The target is HutD from Paracoccaceae, a protein associated with bacterial histidine utilisation. The site is a set of beta strands and their neighbouring loops, with a mix of aromatic, aliphatic and charged side chains.

Target sequence: MRILGCSDYREMPWANGKGVTVELAKAMRHGRLLWRLSMAVVAEDGPFSIFPDIERNLTVLDGAGFRLLGEAIDLDCQPLRPVAFAGDIPVSAVIYGGVSTDFNVMTDRALPLPEVAVSSGQLAAGGLLAMFALDKAVVNDAAVEPYGLALVEGAAQVIGRVLAVRLFV

The binder is a 65-residue helical miniprotein that meets HutD mainly through helix 1, helix 4 and its C-terminal tail.

Starting sequence: MSEALKRLIRYLENYAELYDEETKKILATAARMLREGKSVEEAKAYLREVGMEKFEQVFNPGKDS

Computed backbone of the complex, before any changes:
Amino acid sequence: MRILGCSDYREMPWANGKGVTVELAKAMRHGRLLWRLSMAVVAEDGPFSIFPDIERNLTVLDGAGFRLLGEAIDLDCQPLRPVAFAGDIPVSAVIYGGVSTDFNVMTDRALPLPEVAVSSGQLAAGGLLAMFALDKAVVNDAAVEPYGLALVEGAAQVIGRVLAVRLFV
Amino acid sequence: MSEALKRLIRYLENYAELYDEETKKILATAARMLREGKSVEEAKAYLREVGMEKFEQVFNPGKDS
Repeated sequence: MRILGCSDYREMPWANGKGVTVELAKAMRHGRLLWRLSMAVVAEDGPFSIFPDIERNLTVLDGAGFRLLGEAIDLDCQPLRPVAFAGDIPVSAVIYGGVSTDFNVMTDRALPLPEVAVSSGQLAAGGLLAMFALDKAVVNDAAVEPYGLALVEGAAQVIGRVLAVRLFV
Repeated sequence: MSEALKRLIRYLENYAELYDEETKKILATAARMLREGKSVEEAKAYLREVGMEKFEQVFNPGKDS
């Protein structure tokens, strides 16, 4: 089991100078991305960057949320309600009323899509569980700070609320 | 070089970390072309030449959410 807190994360400024991506964790195999977990702040309308061959899952953690619009995409990104979309289809954010913080899962398109849900209590074994603490949590008797991360390759017992990401790697 | 160009080069370097070693090398070459004073259009032309035109959108960055 691996436990991460905010001091372990990597900050990556955006090319447009209008924000920062916080990378929580990333896994590579044979030089190829398997998955990446990140956070960012969405403060204004505008397009998302394009990531060929990547599938995305986005959850608003805090704030009013926003709408994601593209030619064949119209997603209502409400707090704690995960949405899934292709990383290489153009989408733009339309802000509902204020700044939002979101949580992102990127997976290589060749992998099965991740399962993402708010959870607590017993989580069955299967794949890799990446559990993001929405508040202070305890995972298998280990404390996880708010916005901290626990990575588990087995079953988990969770006290508190987590955004549970099941990755099929 | 301009601040906008510095941000683009740094972004390209971080962006490349999401991809395999062959793609990383190609995107690193594009970033190095910009460092050496080549234009964005020259870097895009390089991507087309090596069959990586799907990455041309990297030069039109948005929210890297």

All structures and outcomes here are computed predictions, with no experiment behind them. Each design is made from the best design so far, and only swaps that improve on it carry forward.

Binder L18, on helix 1, rests against target L33, R36, F51 and I54. Judge the L18F design: does predicted binding drop?

Result: Yes, it drops. The phenylalanine reaches target M106 and makes a backbone hydrogen bond with L33, but loses I54. The ring may fit this patch less well than leucine.

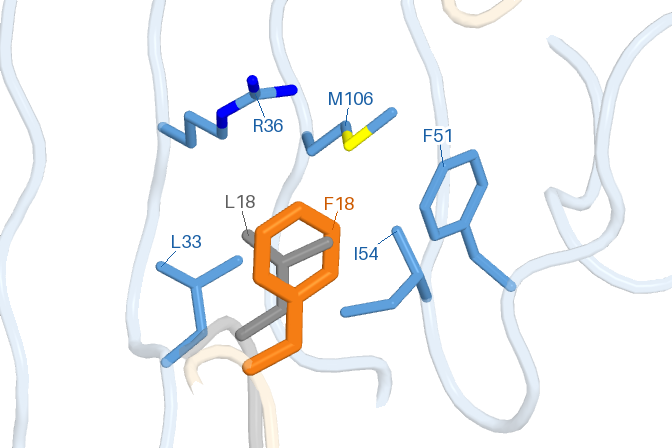
L18F beside target L33, R36, F51, I54 and M106, with the old side chain gray, the new one orange and target residues blue. Here and below, any dashes link polar atoms that lie close in one sampled model; the text follows the consensus of the predictions, so the two can differ.

Binder Q57 touches target I50, while binder D64 lies against target W14 and hydrogen-bonds to T21 through its backbone. Does Q57Y+D64I improve predicted affinity?

Result: No, it falls steeply. Y57 still touches target I50, but I64 moves to target V42, F48 and S49, and binder K63 loses its hold on target W14, V42 and E44. A displaced tail is a plausible cause, though neither swap is tested alone.

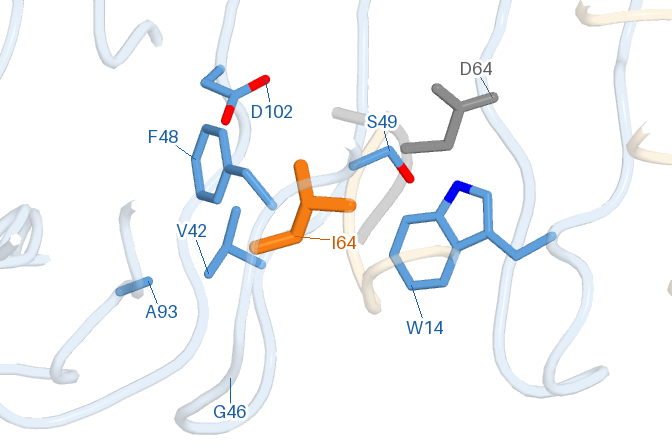
D64I with target residues including W14, V42, F48 and S49.

Binder N14, on helix 1, hydrogen-bonds to target R10 and touches M12. What would you expect N14K to do to binding strength?

Result: Probably weaken it. Lysine keeps the contact with target M12 but trades the hydrogen bond for a positive charge beside R10, likely a poor exchange.

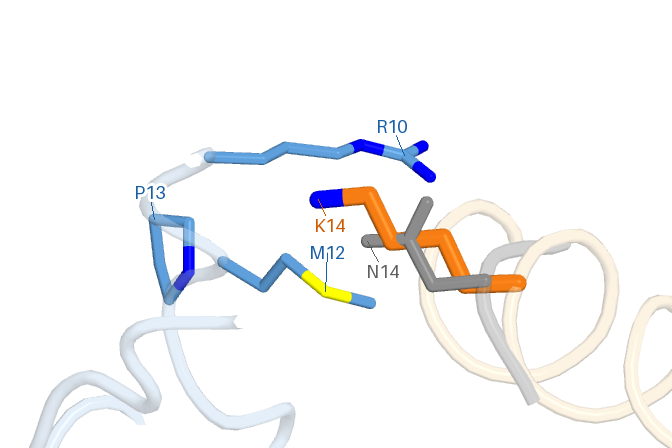
N14K beside target R10, M12 and P13.

Binder E17, on helix 1, forms salt bridges with target R10 and K26. Following E17G, how does the binder compare with the best design so far?

Result: It is predicted to bind far worse. Glycine only grazes target K26 and M28, and both bridges vanish. Losing the charge pairing probably matters, and glycine may also loosen the helix.

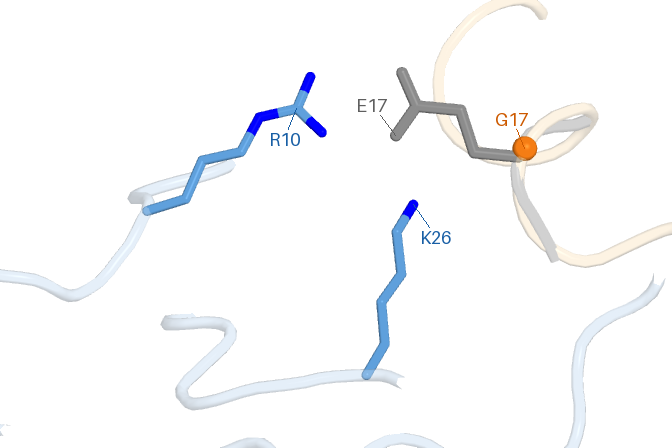
E17G beside target R10 and K26.

Back in the tail, binder D64 contacts target W14 and T21. How would you characterise the impact of D64V on the bound state?

Result: The modelled bound state is about as stable as before. Valine touches both target residues and hydrogen-bonds to them through its backbone, suggesting that the acidic side chain is dispensable here.

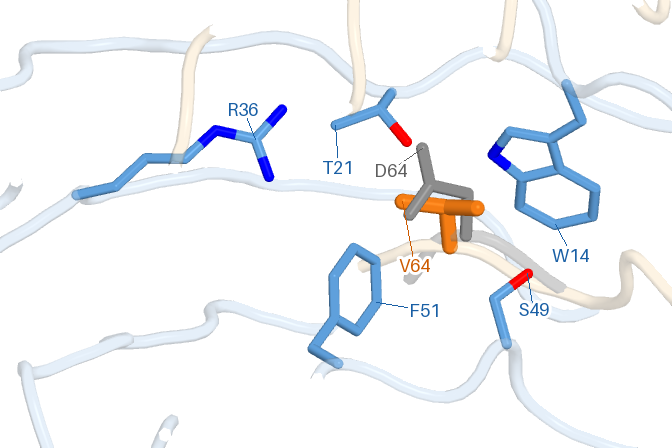
D64V with target W14, T21, R36, S49 and F51.

Binder N14 offers a small polar amide to target R10 and sits against M12. Does N14M improve binding, or is it a liability?

Result: It is a large predicted liability. Methionine still touches target M12 but makes no hydrogen bond to R10. Since an uncharged replacement also suffers, repulsion alone seems not to explain this position: asparagine's size or polarity may suit it.

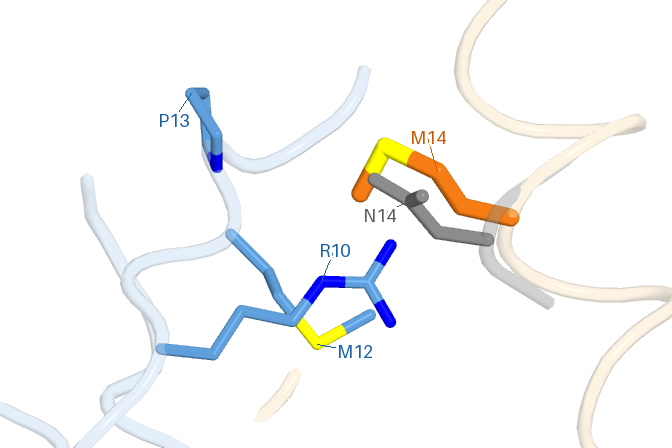
N14M beside target R10, M12 and P13.

Binder K24, on helix 2, only brushes target M28. Judge K24I: does predicted binding drop?

Result: Yes, sharply. Isoleucine makes no lasting target contact, and helix 1 rearranges its contacts, with binder R7 letting go of target A15 and G17. The faint original contact cannot explain so large a loss, which may reflect a shifted pose.

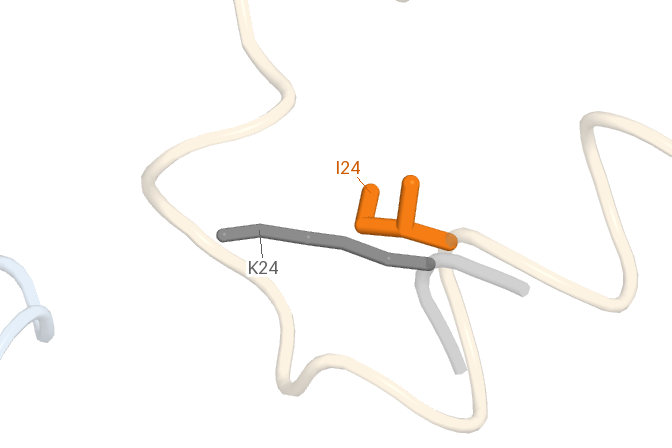
K24I, with the old binder laid onto the new pose and no target residue near enough to draw.

Binder Y11, on helix 1, touches target A15 and hydrogen-bonds to S49. Can you tell whether Y11W improves affinity?

Result: Yes, predicted affinity improves, and Y11W carries forward. Tryptophan gives up the hydrogen bond but lies against both target W14 and A15. Its broader ring probably covers this loop better.

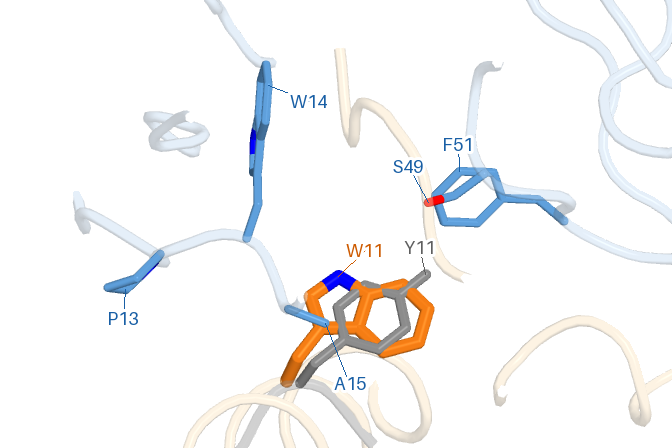
Y11W with target P13, W14, A15, S49 and F51.

Binder K54, on helix 4, leans on target P52 and forms a salt bridge with D53. What would you expect K54E to do to binding?

Result: Probably weaken it greatly. Glutamate still touches target P52 but puts a negative charge beside D53, likely turning attraction into repulsion.

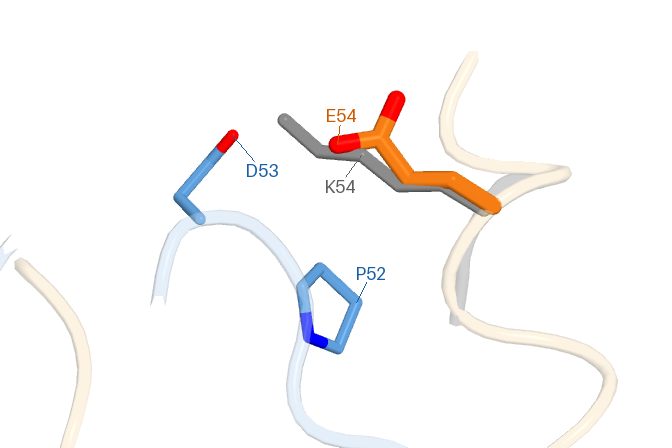
K54E beside target P52 and D53.

Binder R7, on helix 1, touches target A15 and G17 and hydrogen-bonds to the A15 backbone. After R7Y, how does the binder compare with the best design so far?

Result: It is predicted to bind worse. Tyrosine lies against target P13, A15 and G17, but the added contact apparently does not repay the lost hydrogen bond.

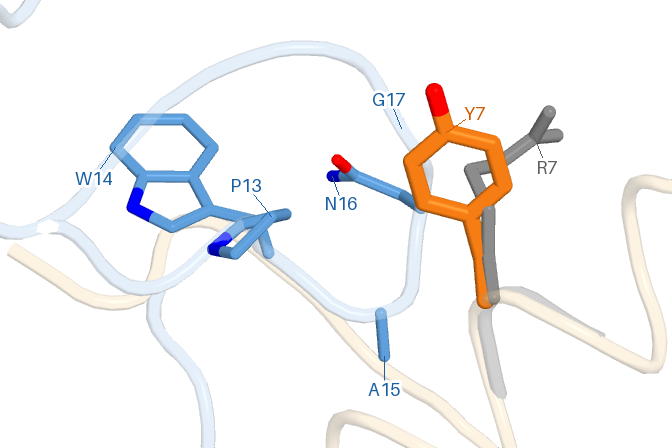
R7Y with target P13, W14, A15, N16 and G17.

Binder F55, on helix 4, sits against target P52. How does F55L affect the bound state?

Result: The modelled complex is strongly destabilised. Leucine hardly reaches target P52, and binder K54 loses that contact too. Aromatic rings often stack well on proline, which may be what leucine cannot replace.

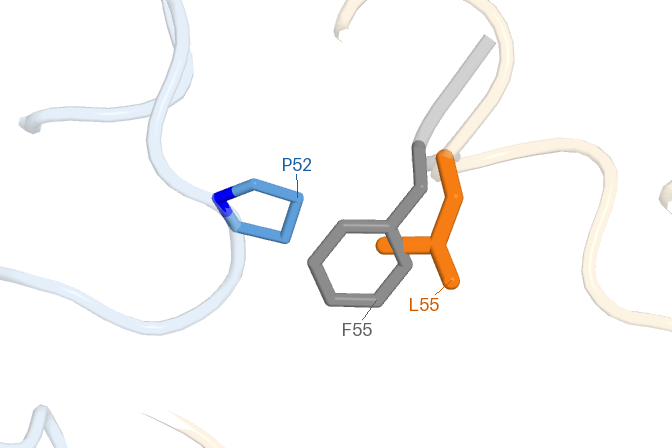
F55L beside target P52.

Binder K24 now has no stable target contact. In the tail, K63 lies among target W14, V42, D45, G46, F48 and A93 and hydrogen-bonds to the E44 backbone. Is K24R+K63M an improvement or a liability?

Result: It improves predicted binding, and both swaps carry forward. R24 just brushes target M28. M63 keeps target W14, V42, G46 and F48, along with backbone hydrogen bonds to P47 and S49. An uncharged chain may suit this largely nonpolar pocket, but the two swaps cannot be credited separately.

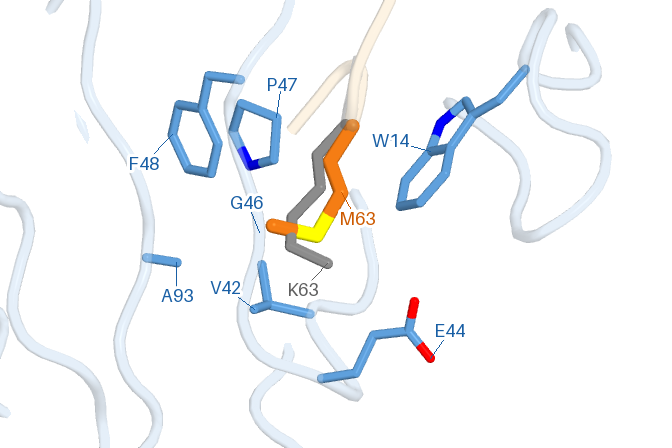
K63M with target residues including W14, V42, G46 and F48.

Binder W11 covers target W14 and A15, while the terminal S65 touches target F48 and hydrogen-bonds to R56 and D102. Judge W11M+S65D: does predicted binding drop?

Result: No, it holds steady. M11 keeps only target A15, while D65 relocates to target W14 and hydrogen-bonds to T21, R36 and S49. The new tail contacts may offset a loss on helix 1, though the pair leaves that unresolved.

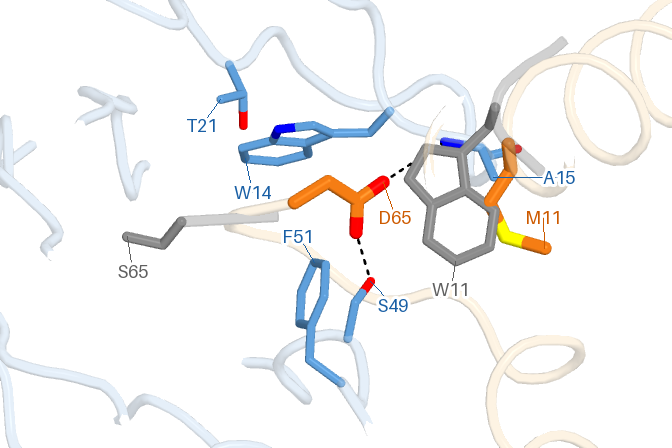
S65D and W11M with target W14, A15, T21, S49 and F51, the old binder laid onto the new pose.

Binder W11 and M63 both touch target W14, and M63 also reaches target V42, G46 and F48. Does W11Y+M63N improve affinity?

Result: No, predicted affinity drops. Y11 regains its hydrogen bond to target S49 but loses W14. N63 hydrogen-bonds to target N16 but leaves V42, G46 and F48. Reduced nonpolar contact is a likely cause, but since W11Y undoes an earlier gain, the share due to M63N is unclear.

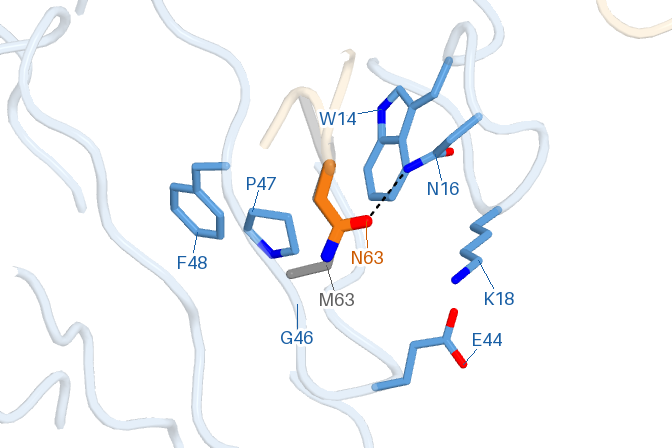
M63N with target residues including W14, N16, G46 and F48.

Binder S65 hydrogen-bonds to target D102 through its side chain and to R56 through its backbone. What, if anything, would you expect S65A to do to binding?

Result: Probably nothing. Alanine keeps the contacts with target F48 and R56, so the lost bond to D102 appears to contribute little.

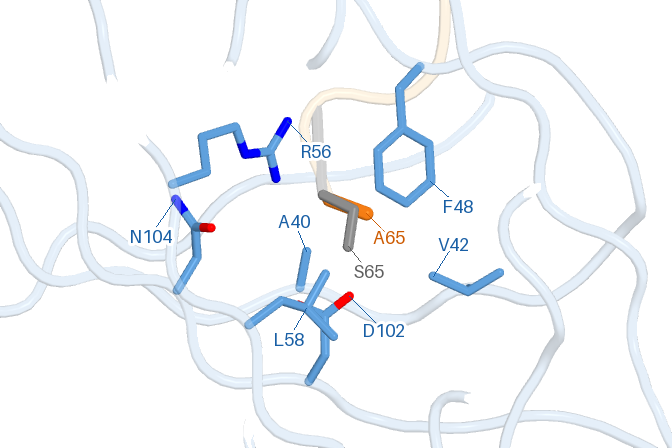
S65A with target residues including F48, R56 and D102.

Binder E17 pairs its charge with target R10 and K26. Following E17Q, how does the binder compare with the best design so far?

Result: Its computed binding is worse. Glutamine loses both salt bridges and only skims target K26 and M28. Because it is close to glutamate in size, this points to the charge itself as important.

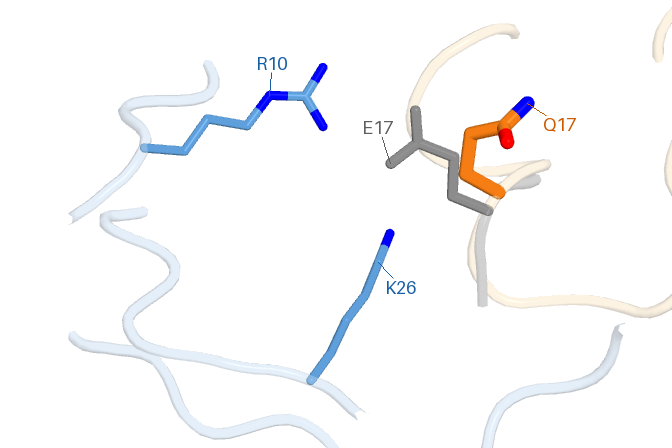
E17Q beside target R10 and K26.

Binder F55 still rests on target P52, now in a design carrying R24 and M63. What is the impact of F55L on this bound state?

Result: It is again predicted to be strongly destabilised. Leucine once more makes only glancing contact with target P52, supporting the idea that the ring matters in both backgrounds.

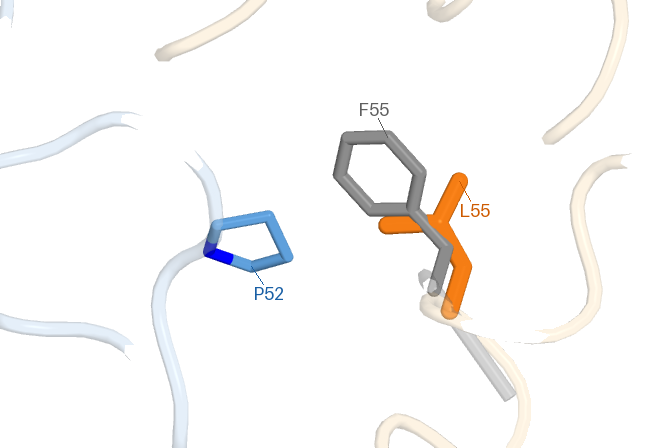
F55L beside target P52.

Binder A30, on helix 2, makes no lasting contact with the target. Does A30V help binding, or is it a liability?

Result: It improves predicted binding and carries forward. Valine has no lasting target contact either. Binder N14 loses its hydrogen bond to target R10, and binder E17 comes near the like-charged target E23, so the contacts do not explain the gain. Better packing within the binder is one possibility.

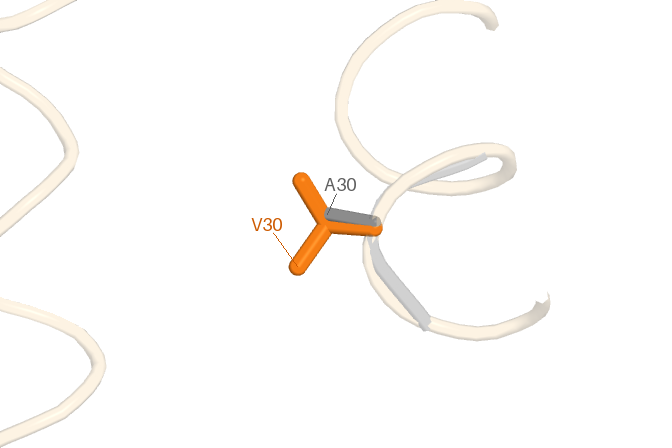
A30V, with no target residue near enough to draw.

Binder M63 occupies the pocket formed by target W14, V42, G46 and F48. Judge M63F: does predicted binding drop?

Result: No, it holds steady, and methionine stays. Phenylalanine keeps those contacts and the backbone hydrogen bonds while adding target E44 and D45. The pocket seems to accept either large nonpolar side chain.

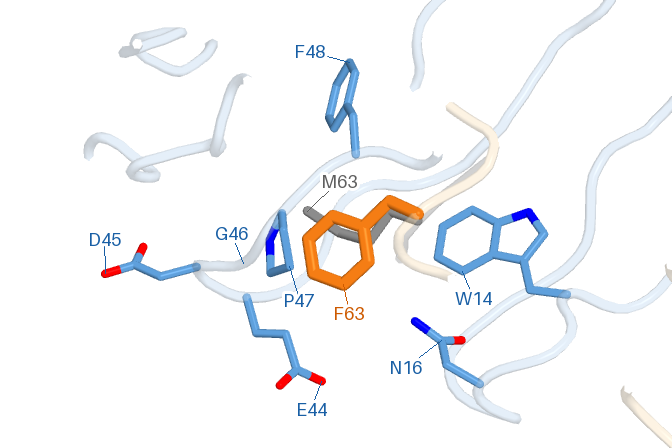
M63F with target residues including W14, E44, D45 and F48.

The best design overall carries Y11W+K24R+A30V+K63M. It is predicted to bind far better than the starting design, and its interface is modelled with confidence.

Final sequence: MSEALKRLIRWLENYAELYDEETRKILATVARMLREGKSVEEAKAYLREVGMEKFEQVFNPGMDS

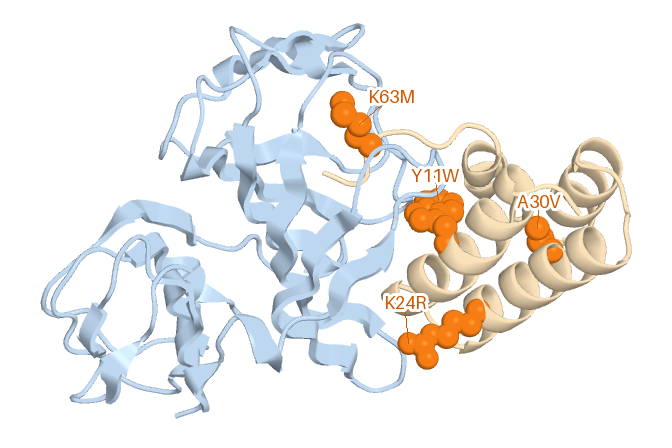
The final complex, with the target pale blue, the binder pale orange and side chains that differ from the start as orange spheres.

So what does HutD want from a binder? On helix 1, the predictions favor arginine at 7 to bond with the target A15 backbone, tryptophan over tyrosine at 11 against target W14, and leucine at 18 by target L33, F51 and I54. They also favor glutamate at 17, facing target R10 and K26, and asparagine at 14, although its hydrogen bond is absent from the final model. On helix 4, they favor a positive charge at 54 for target D53 and an aromatic ring at 55 for target P52.

In the tail, the favored designs pair their backbone with target P47 and S49 and place methionine or phenylalanine at 63, while 64 tolerates valine and 65 alanine. Helix 2 hardly touches the target, yet valine is favored at 30, and lysine or arginine at 24.

The predictions argue against isoleucine at binder position 24, long side chains at 14, phenylalanine at 18, tyrosine at 7, removing the charge at 17, reversing it at 54, and trading the ring at 55 for leucine.